User: The target is a putative enzyme related to lactoylglutathione lyase, from Streptomyces; the sequence may be one domain of it. The binder is a nanobody, and residues are numbered sequentially along each chain.
Target: MGVGGGFPNYAIFYVFVQDVASTVERAQKLGAEVLMAPVSDSAGFTFARLKDTAGHHFGVFSVPAP
Starting nanobody: QVQLQESGGGLVQAGGSLRLSCAASGNISSNPPMGWYRQAPGKEREFVAGIYGGVTRYADSVKGRFTISRDNAKNTVYLQMNSLKPEDTAVYYCAALTFGRLRSYWGQGTQVTVSS

Predicted structure:
């Protein structure tokens, strides 16, 4: 509840992963909350945002696959 | 405002080499994810090469012939194109991802023409 208010959102860290969709699926099975579902931009970069069980916001992204 | 400036395109004979540059400027983080793309006449734009944090990726059609690299101090990426083939003829575009807006910015493109 109030814990989220004390956790700053501006320092979101993005972790490079090979496959965003599969990473999000695994994270959910481990208890993470999906804050932004996987999306890709016009250049083919794919990203998602997650919240771990301790309440930390972080992102994952991938570069386009060959 | 983010600006990407490609340079280094031109006309080259098959088997030759060219080096493209893409300088990123404006309100962009240092060393963003960046990539090279190309669009041949009548075809869709396709991924060529990408770079972030020392990790590189290449389309299968260019592996072993093209090399992407980065000068972190200049916020500039390069595409070294060796053993060029006529099928490499295209407009080459640079793109850079901004994490703050989670979207890519595109350059205007530079023409590469490979003649036999």
């Amino acid at each position: 509840m109030g814990v989220g208010g004390g956790f700053p959102n501006y320092a979101i860290f993005y972790v490079f992963v090979q496959d965003v969709a599969s990473t999000v699926e695994r994270a959910q099975k481990l208890g993470a909350e999906v804050l932004m579902a996987p999306v890709s931009d016009s250049a083919g970069f794919t990203f998602a945002r997650l919240k771990d069980t301790a309440g930390h916001h972080f992102g994952v992204f991938s570069v386009p696959a060959p | 405002q983010v600006q990407l400036q490609e340079s280094g395109g031109g006309l080259v004979q098959a088997g030759g080499s060219l080096r493209l540059s893409c300088a990123a400027s404006g309100n962009i983080s240092s060393n963003p994810p960046m990539g090279w793309y190309r669009q041949a006449p009548g075809k869709e734009r396709e991924f060529v090469a990408g770079i972030y944090g020392g990790v590189t990726r290449y389309a299968d059609s260019v592996k072993g012939r093209f090399t992407i690299s980065r000068d972190n101090a200049k916020n500039t990426v390069y595409l070294q194109m060796n053993s060029l083939k006529p099928e490499d003829t295209a407009v080459y575009y640079c793109a850079a991802l901004t994490f703050g807006r989670l979207r890519s910015y595109w350059g205007q493109g530079t023409q590469v023409t490979v003649s036999s």
All structures here, and all changes in binding, come from a computational model scoring predicted interfaces, not from measurement. The first mutant combines Y52M in CDR2 with L97F in CDR3. What does it do?

Advisor: Predicted affinity increases, and both substitutions are carried forward. The starting nanobody has no reliable modelled placement, so its old contacts can't be described. In the mutant, M52 lies against the target's F16, F61, S62 and V63, while F97 sits among its D41, F45, F47 and F61. A likely reason is that both side chains suit a largely hydrophobic, aromatic surface, though the pair can't be separated.

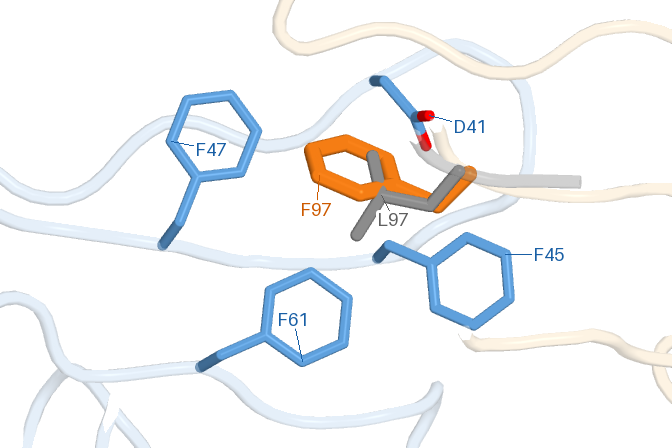
Close-up of L97F, with the old side chain in gray, the new one in orange and the target's D41, F45, F47 and F61 in blue. In every panel, a dashed line is a polar contact in that particular model; a bond that most other predictions lack is treated as absent in the text.

User: Next, G53L in CDR2 with F97L in CDR3, which puts the starting leucine back at 97. What happens?

Advisor: Predicted affinity falls sharply, so the running best keeps G53 and F97. G53 only grazes the target's F16, whereas F97 fills a site lined by D41, F45, F47 and F61. The mutant has no dependable pose. Leucine is hydrophobic but lacks an aromatic ring, which may matter beside three target phenylalanines; G53L could also contribute.

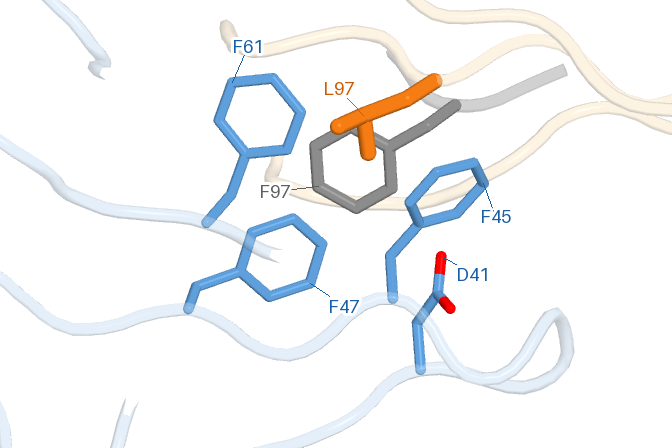
Close-up of F97L near the target's D41, F45, F47 and F61.

User: What about R57Y in CDR2 with F99L in CDR3?

Advisor: There is a large drop in predicted affinity, and neither substitution is kept. In the running best, the R57 side chain hydrogen-bonds to the target's backbone at Q18, V63 and P64 and rests against V63, A65 and P66. F99 touches the target's Y14 and F61. With both changed, the model finds no trustworthy arrangement. Tyrosine probably can't replace arginine's long, charged side chain, but the loss of the F99 ring is mixed in.

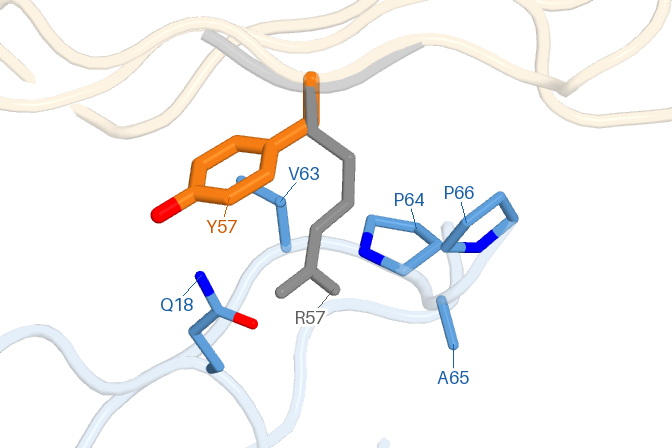
Close-up of R57Y, laid onto the earlier design's pose, with the target's Q18, V63, P64, A65 and P66.

User: And P33S in CDR1 with G53L in CDR2?

Advisor: Predicted affinity decreases greatly, leaving the running best unchanged. P33 contacts the target's F45 and F61, and G53 lies just within reach of F16. No contacts can be read confidently from the mutant. Serine is smaller and more polar than proline, so it is probably a poorer partner for those phenylalanines. G53L is present in a second failing pair, but still not alone.

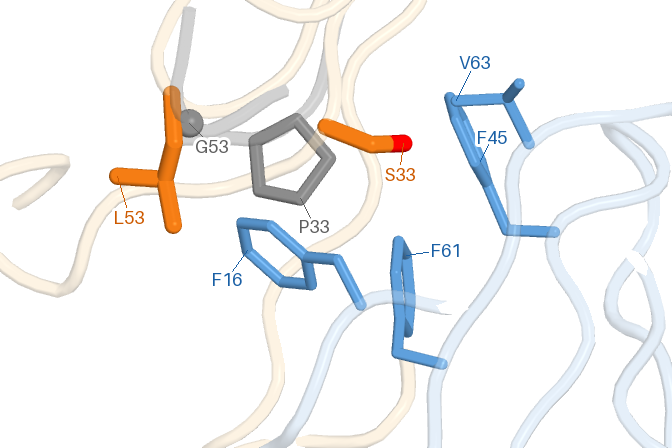
Close-up of P33S and G53L, laid onto the earlier design's pose, with the target's F16, F45, F61 and V63.

User: Suppose the aromatic at 97 gets larger: F97W, together with S104L, both in CDR3.

Advisor: That mutant falls far below the running best in predicted affinity, so F97 and S104 remain. F97 sits among the target's D41, F45, F47 and F61; S104 hydrogen-bonds to D41 through both its backbone and its side chain. The new pose is too uncertain to show what replaces these contacts. Leucine can't make the side-chain hydrogen bond, a plausible cost, while tryptophan's extra bulk may also be unwelcome.

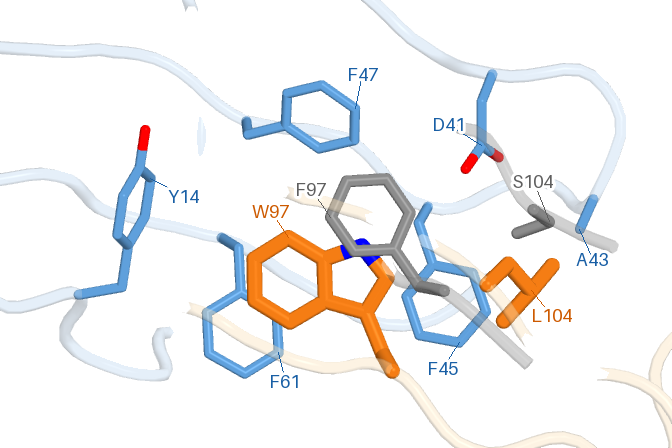
Close-up of F97W and S104L, with the target's Y14, D41, A43, F45, F47 and F61.

User: Now P32A in CDR1 with V55S in CDR2.

Advisor: Predicted affinity rises, and A32 and S55 join the running best. Neither position has a steady target contact before or after. The one listed change nearby is a loss: the binder's P33 no longer lies against the target's F45. The contacts therefore don't explain the gain, and the pair doesn't show which substitution is responsible.

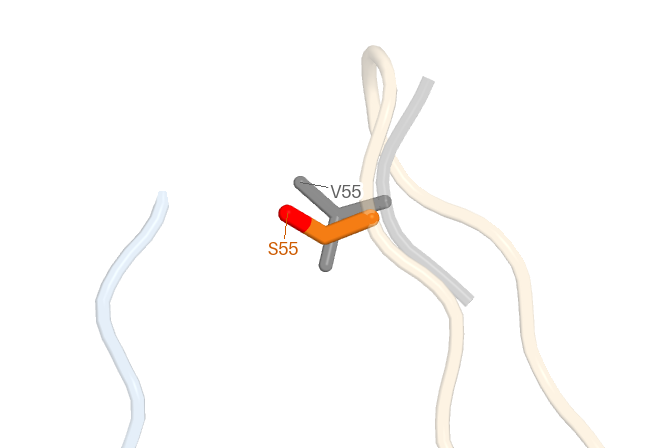
Close-up of V55S, where no target residue is close enough to be drawn.

User: A95E and S104A, both in CDR3?

Advisor: The prediction is much weaker binding, and both substitutions are dropped. A95 makes only slight contact with the target's A43 and F45. S104 bonds to D41 through backbone and side chain, and also touches F45. The mutant gives no reliable pose. Alanine is as small as serine but has no hydroxyl, so losing the side-chain bond to D41 may hurt; the new charge at 95 is an equally open suspect.

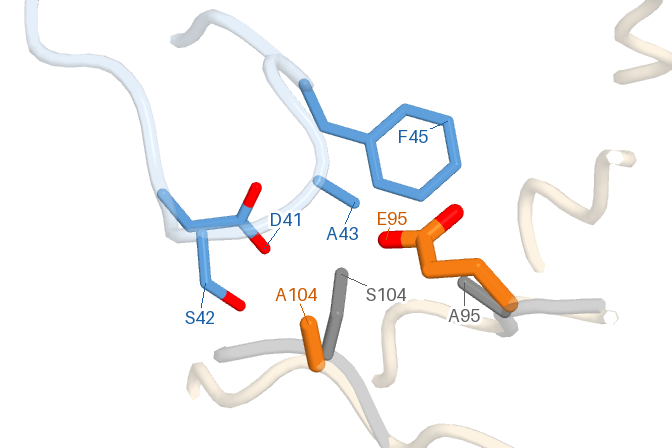
Close-up of S104A and A95E, laid onto the earlier design's pose, with the target's D41, S42, A43 and F45.

User: What if aspartate goes in twice, as G53D in CDR2 and F97D in CDR3?

Advisor: Predicted affinity drops steeply, so the running best stands. F97 occupies the site formed by the target's D41, F45, F47 and F61, while G53 just brushes F16. The model can't place the mutant with confidence. At 97, a negative charge would probably be unfavorable among phenylalanines and near the target's own negative D41. The share due to G53D is unknown.

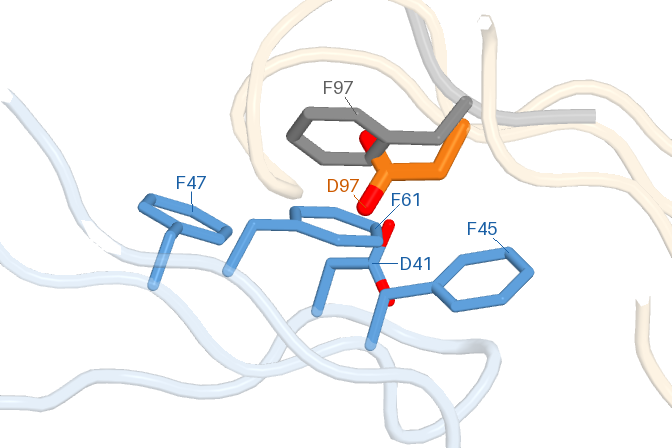
Close-up of F97D, laid onto the earlier design's pose, with the target's D41, F45, F47 and F61.

User: G53D again, but now with L102Q in CDR3.

Advisor: Predicted affinity falls, though less severely than in the previous mutant, and neither substitution is retained. Here the contacts survive: D53 lies more firmly against the target's F16 than G53 did, and Q102 still touches F47, as L102 does. More contact doesn't mean a better prediction. One possible cost is placing polar or charged groups against aromatic rings.

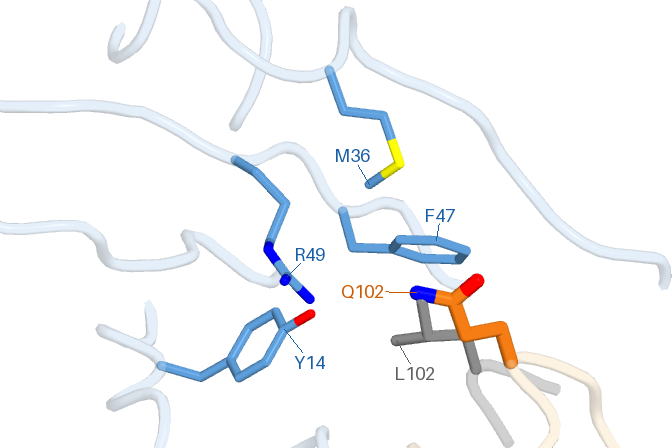
Close-up of L102Q, with the target's Y14, M36, F47 and R49.

User: M52Y restores the starting residue in CDR2. How does it do alongside R57E?

Advisor: Poorly: predicted affinity decreases by a large margin, and M52 and R57 stay. M52 covers the target's F16, F61, S62 and V63. R57's side chain bonds to the backbone of Q18, V63 and P64 and to the Q18 side chain, while lying along Q18, V63, A65 and P66. No believable pose remains. Glutamate reverses arginine's charge and is shorter, which probably disrupts that bonding, but M52Y may add to the damage.

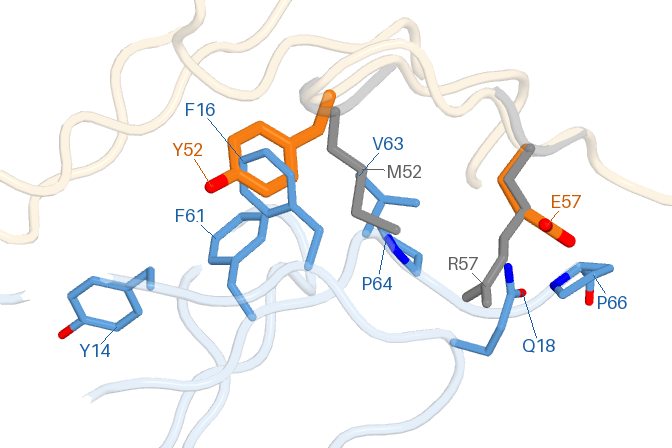
Close-up of R57E and M52Y, laid onto the earlier design's pose, with the target's Y14, F16, Q18, F61, V63, P64 and P66.

User: R103Y with S104R, neighbors in CDR3?

Advisor: Predicted affinity falls heavily, and the running best is unchanged. R103 makes only marginal contact with the target's D41, whereas S104 holds D41 by backbone and side chain and touches F45. The mutant's placement is unresolved. Since arginine's charge should be compatible with D41, its much greater size is the likelier problem at 104, with R103Y as a possible contributor.

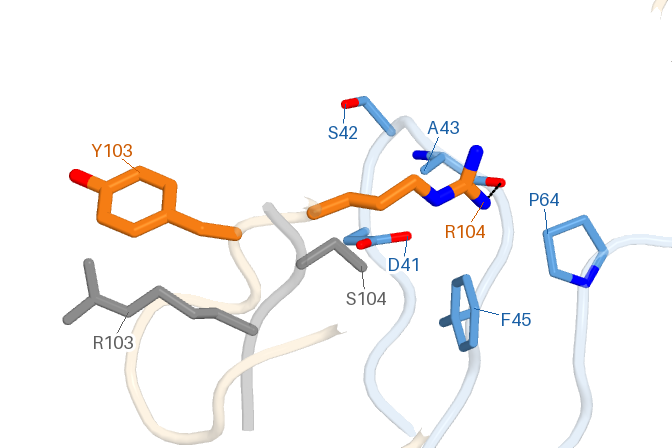
Close-up of S104R and R103Y, with the target's D41, S42, A43, F45 and P64.

User: A milder pair: M34L in CDR1 and G53A in CDR2.

Advisor: Even so, predicted affinity is far lower, and both are rejected. L34 keeps the faint contact that M34 has with the target's F45, and A53 sits closer against F16 than G53 does. These contacts don't explain the size of the fall, nor do they show which substitution causes it.

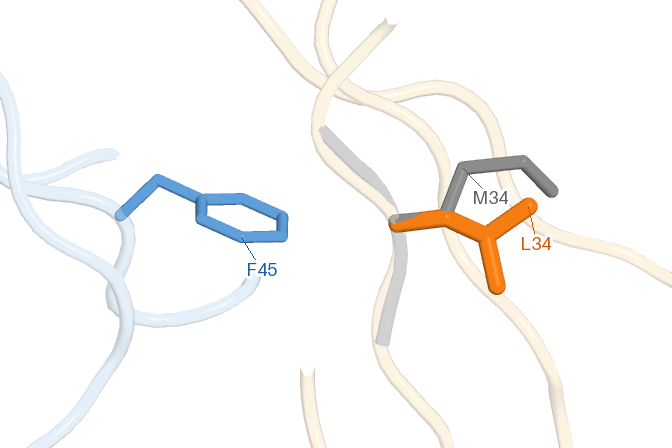
Close-up of M34L, with the target's F45.

User: M52F in CDR2 with L102I in CDR3?

Advisor: A steep fall in predicted affinity again, so M52 and L102 remain. M52 spans the target's F16, F61, S62 and V63, and L102 touches F47. The mutant has no secure pose, although both new side chains are hydrophobic. Shape may therefore matter: phenylalanine is a rigid ring where methionine is a flexible chain. L102I prevents a firm conclusion.

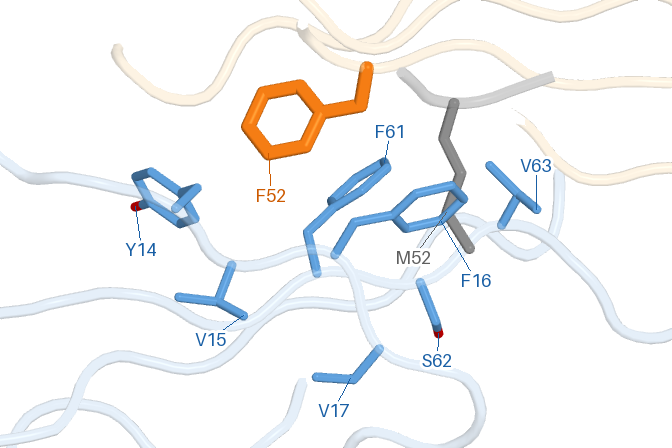
Close-up of M52F, with the target's Y14, V15, F16, V17, F61, S62 and V63.

User: And M52F with R57F, both in CDR2?

Advisor: Predicted affinity plunges, and neither is carried forward. The pair changes M52, which covers F16, F61, S62 and V63 on the target, and R57, which bonds to Q18, V63 and P64. The model offers no confident replacement for either set. Phenylalanine can't form arginine's side-chain hydrogen bonds, a probable cost, but M52F is altered at the same time.

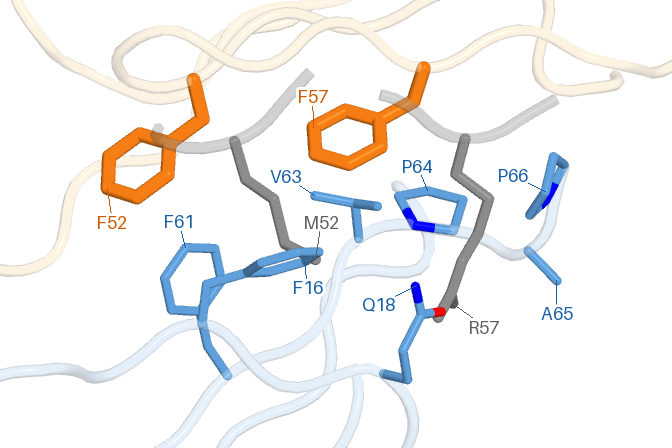
Close-up of R57F and M52F, with the target's F16, Q18, F61, V63, P64, A65 and P66.

User: G53E in CDR2 with S104Q in CDR3?

Advisor: Much lower predicted affinity, so G53 and S104 stay. This time the nanobody is modelled in a different pose. E53 comes only loosely near the target's Q18 instead of F16. Q104 leaves D41: its side chain bonds to the backbone of F13 and G59 and lies against V15 and F58. Glutamine can hydrogen-bond, but its greater length may not suit serine's place beside D41.

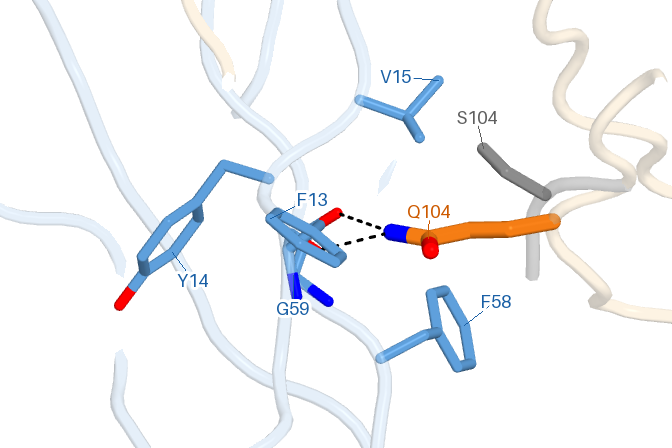
Close-up of S104Q, with the old binder laid onto the new pose and the target's F13, Y14, V15, F58 and G59.

User: Y58M in CDR2 with T98S in CDR3?

Advisor: Predicted affinity increases, and M58 and S98 enter the running best. Position 58 has the same slight contact with the target's P66 before and after, and position 98 has no steady contact. Elsewhere, the binder's D60 now rests against P66, while its Y37 loses contact with P64. That exchange doesn't clearly explain the gain, which belongs to the pair.

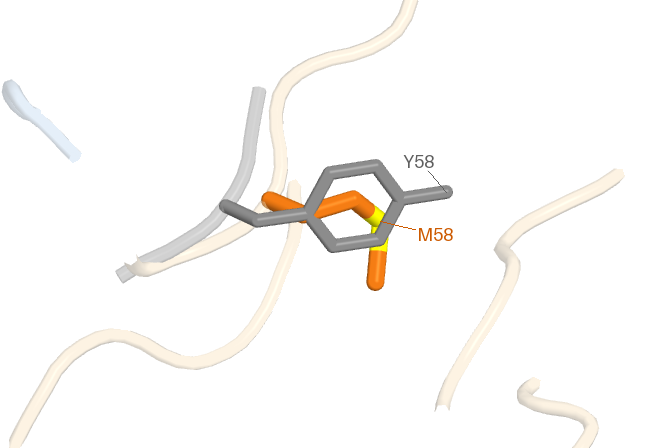
Close-up of Y58M, where no target residue is close enough to be drawn.

User: M52F once more, now with M58Y, which undoes the change at 58.

Advisor: Predicted affinity falls, plainly but not drastically, and the running best keeps both methionines. F52 retains the target's F16 but loses F61, S62 and V63, while Y58 still just reaches P66. Other binder contacts go too: P33 with F16, D60 with P66, and S104 with F45. F99 gains V3. The ring at 52 probably covers this patch less well than methionine, though M58Y may share the blame.

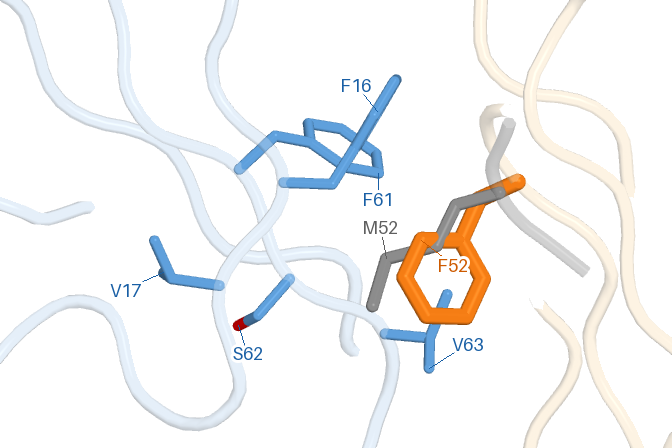
Close-up of M52F, with the target's F16, V17, F61, S62 and V63.

User: Which design is best overall?

Advisor: The one carrying Y52M, L97F, P32A, V55S, Y58M and T98S. Its predicted affinity is far higher than the starting design's, and its modelled interface is confident.
Best design: QVQLQESGGGLVQAGGSLRLSCAASGNISSNAPMGWYRQAPGKEREFVAGIMGGSTRMADSVKGRFTISRDNAKNTVYLQMNSLKPEDTAVYYCAAFSFGRLRSYWGQGTQVTVSS

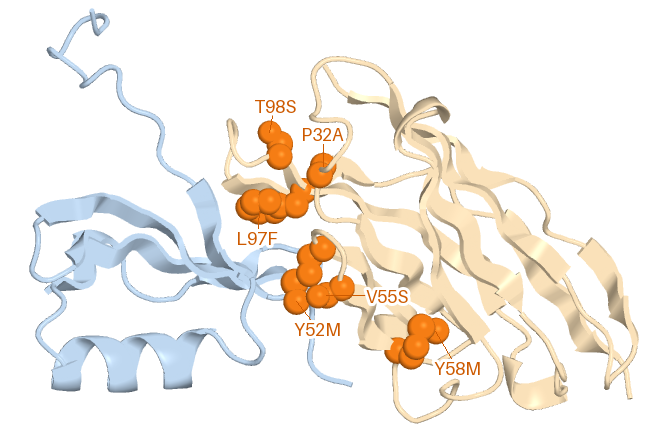
The whole final complex, with the target in pale blue, the binder in pale orange and the side chains that differ from the start as orange spheres.

User: So what does this target want from a binder?

Advisor: The predictions favor hydrophobic side chains against its phenylalanine-rich surface, anchored by hydrogen bonds at the edges. At 97, phenylalanine is favored; leucine, tryptophan and aspartate all appear in failing pairs. At 52, flexible methionine is preferred over tyrosine or phenylalanine. Position 57 calls for arginine, which reaches the target's Q18, V63 and P64; tyrosine, glutamate and phenylalanine all coincide with large losses.

At 104, the predictions favor small, hydrogen-bonding serine beside the target's D41. Leucine, alanine, arginine and glutamine all accompany steep falls. P33, F99 and L102 add hydrophobic contacts, and their few tested replacements fare worse, but always with a partner substitution.

The pattern also advises against replacing G53: leucine, aspartate, alanine and glutamate all occur in weaker mutants, even when contact with F16 grows. Because every mutant here changes two positions, these are preferences rather than isolated effects. The gains involving 32, 55, 58 and 98 show that positions with little or no target contact can also matter to the prediction, for reasons the contacts leave open.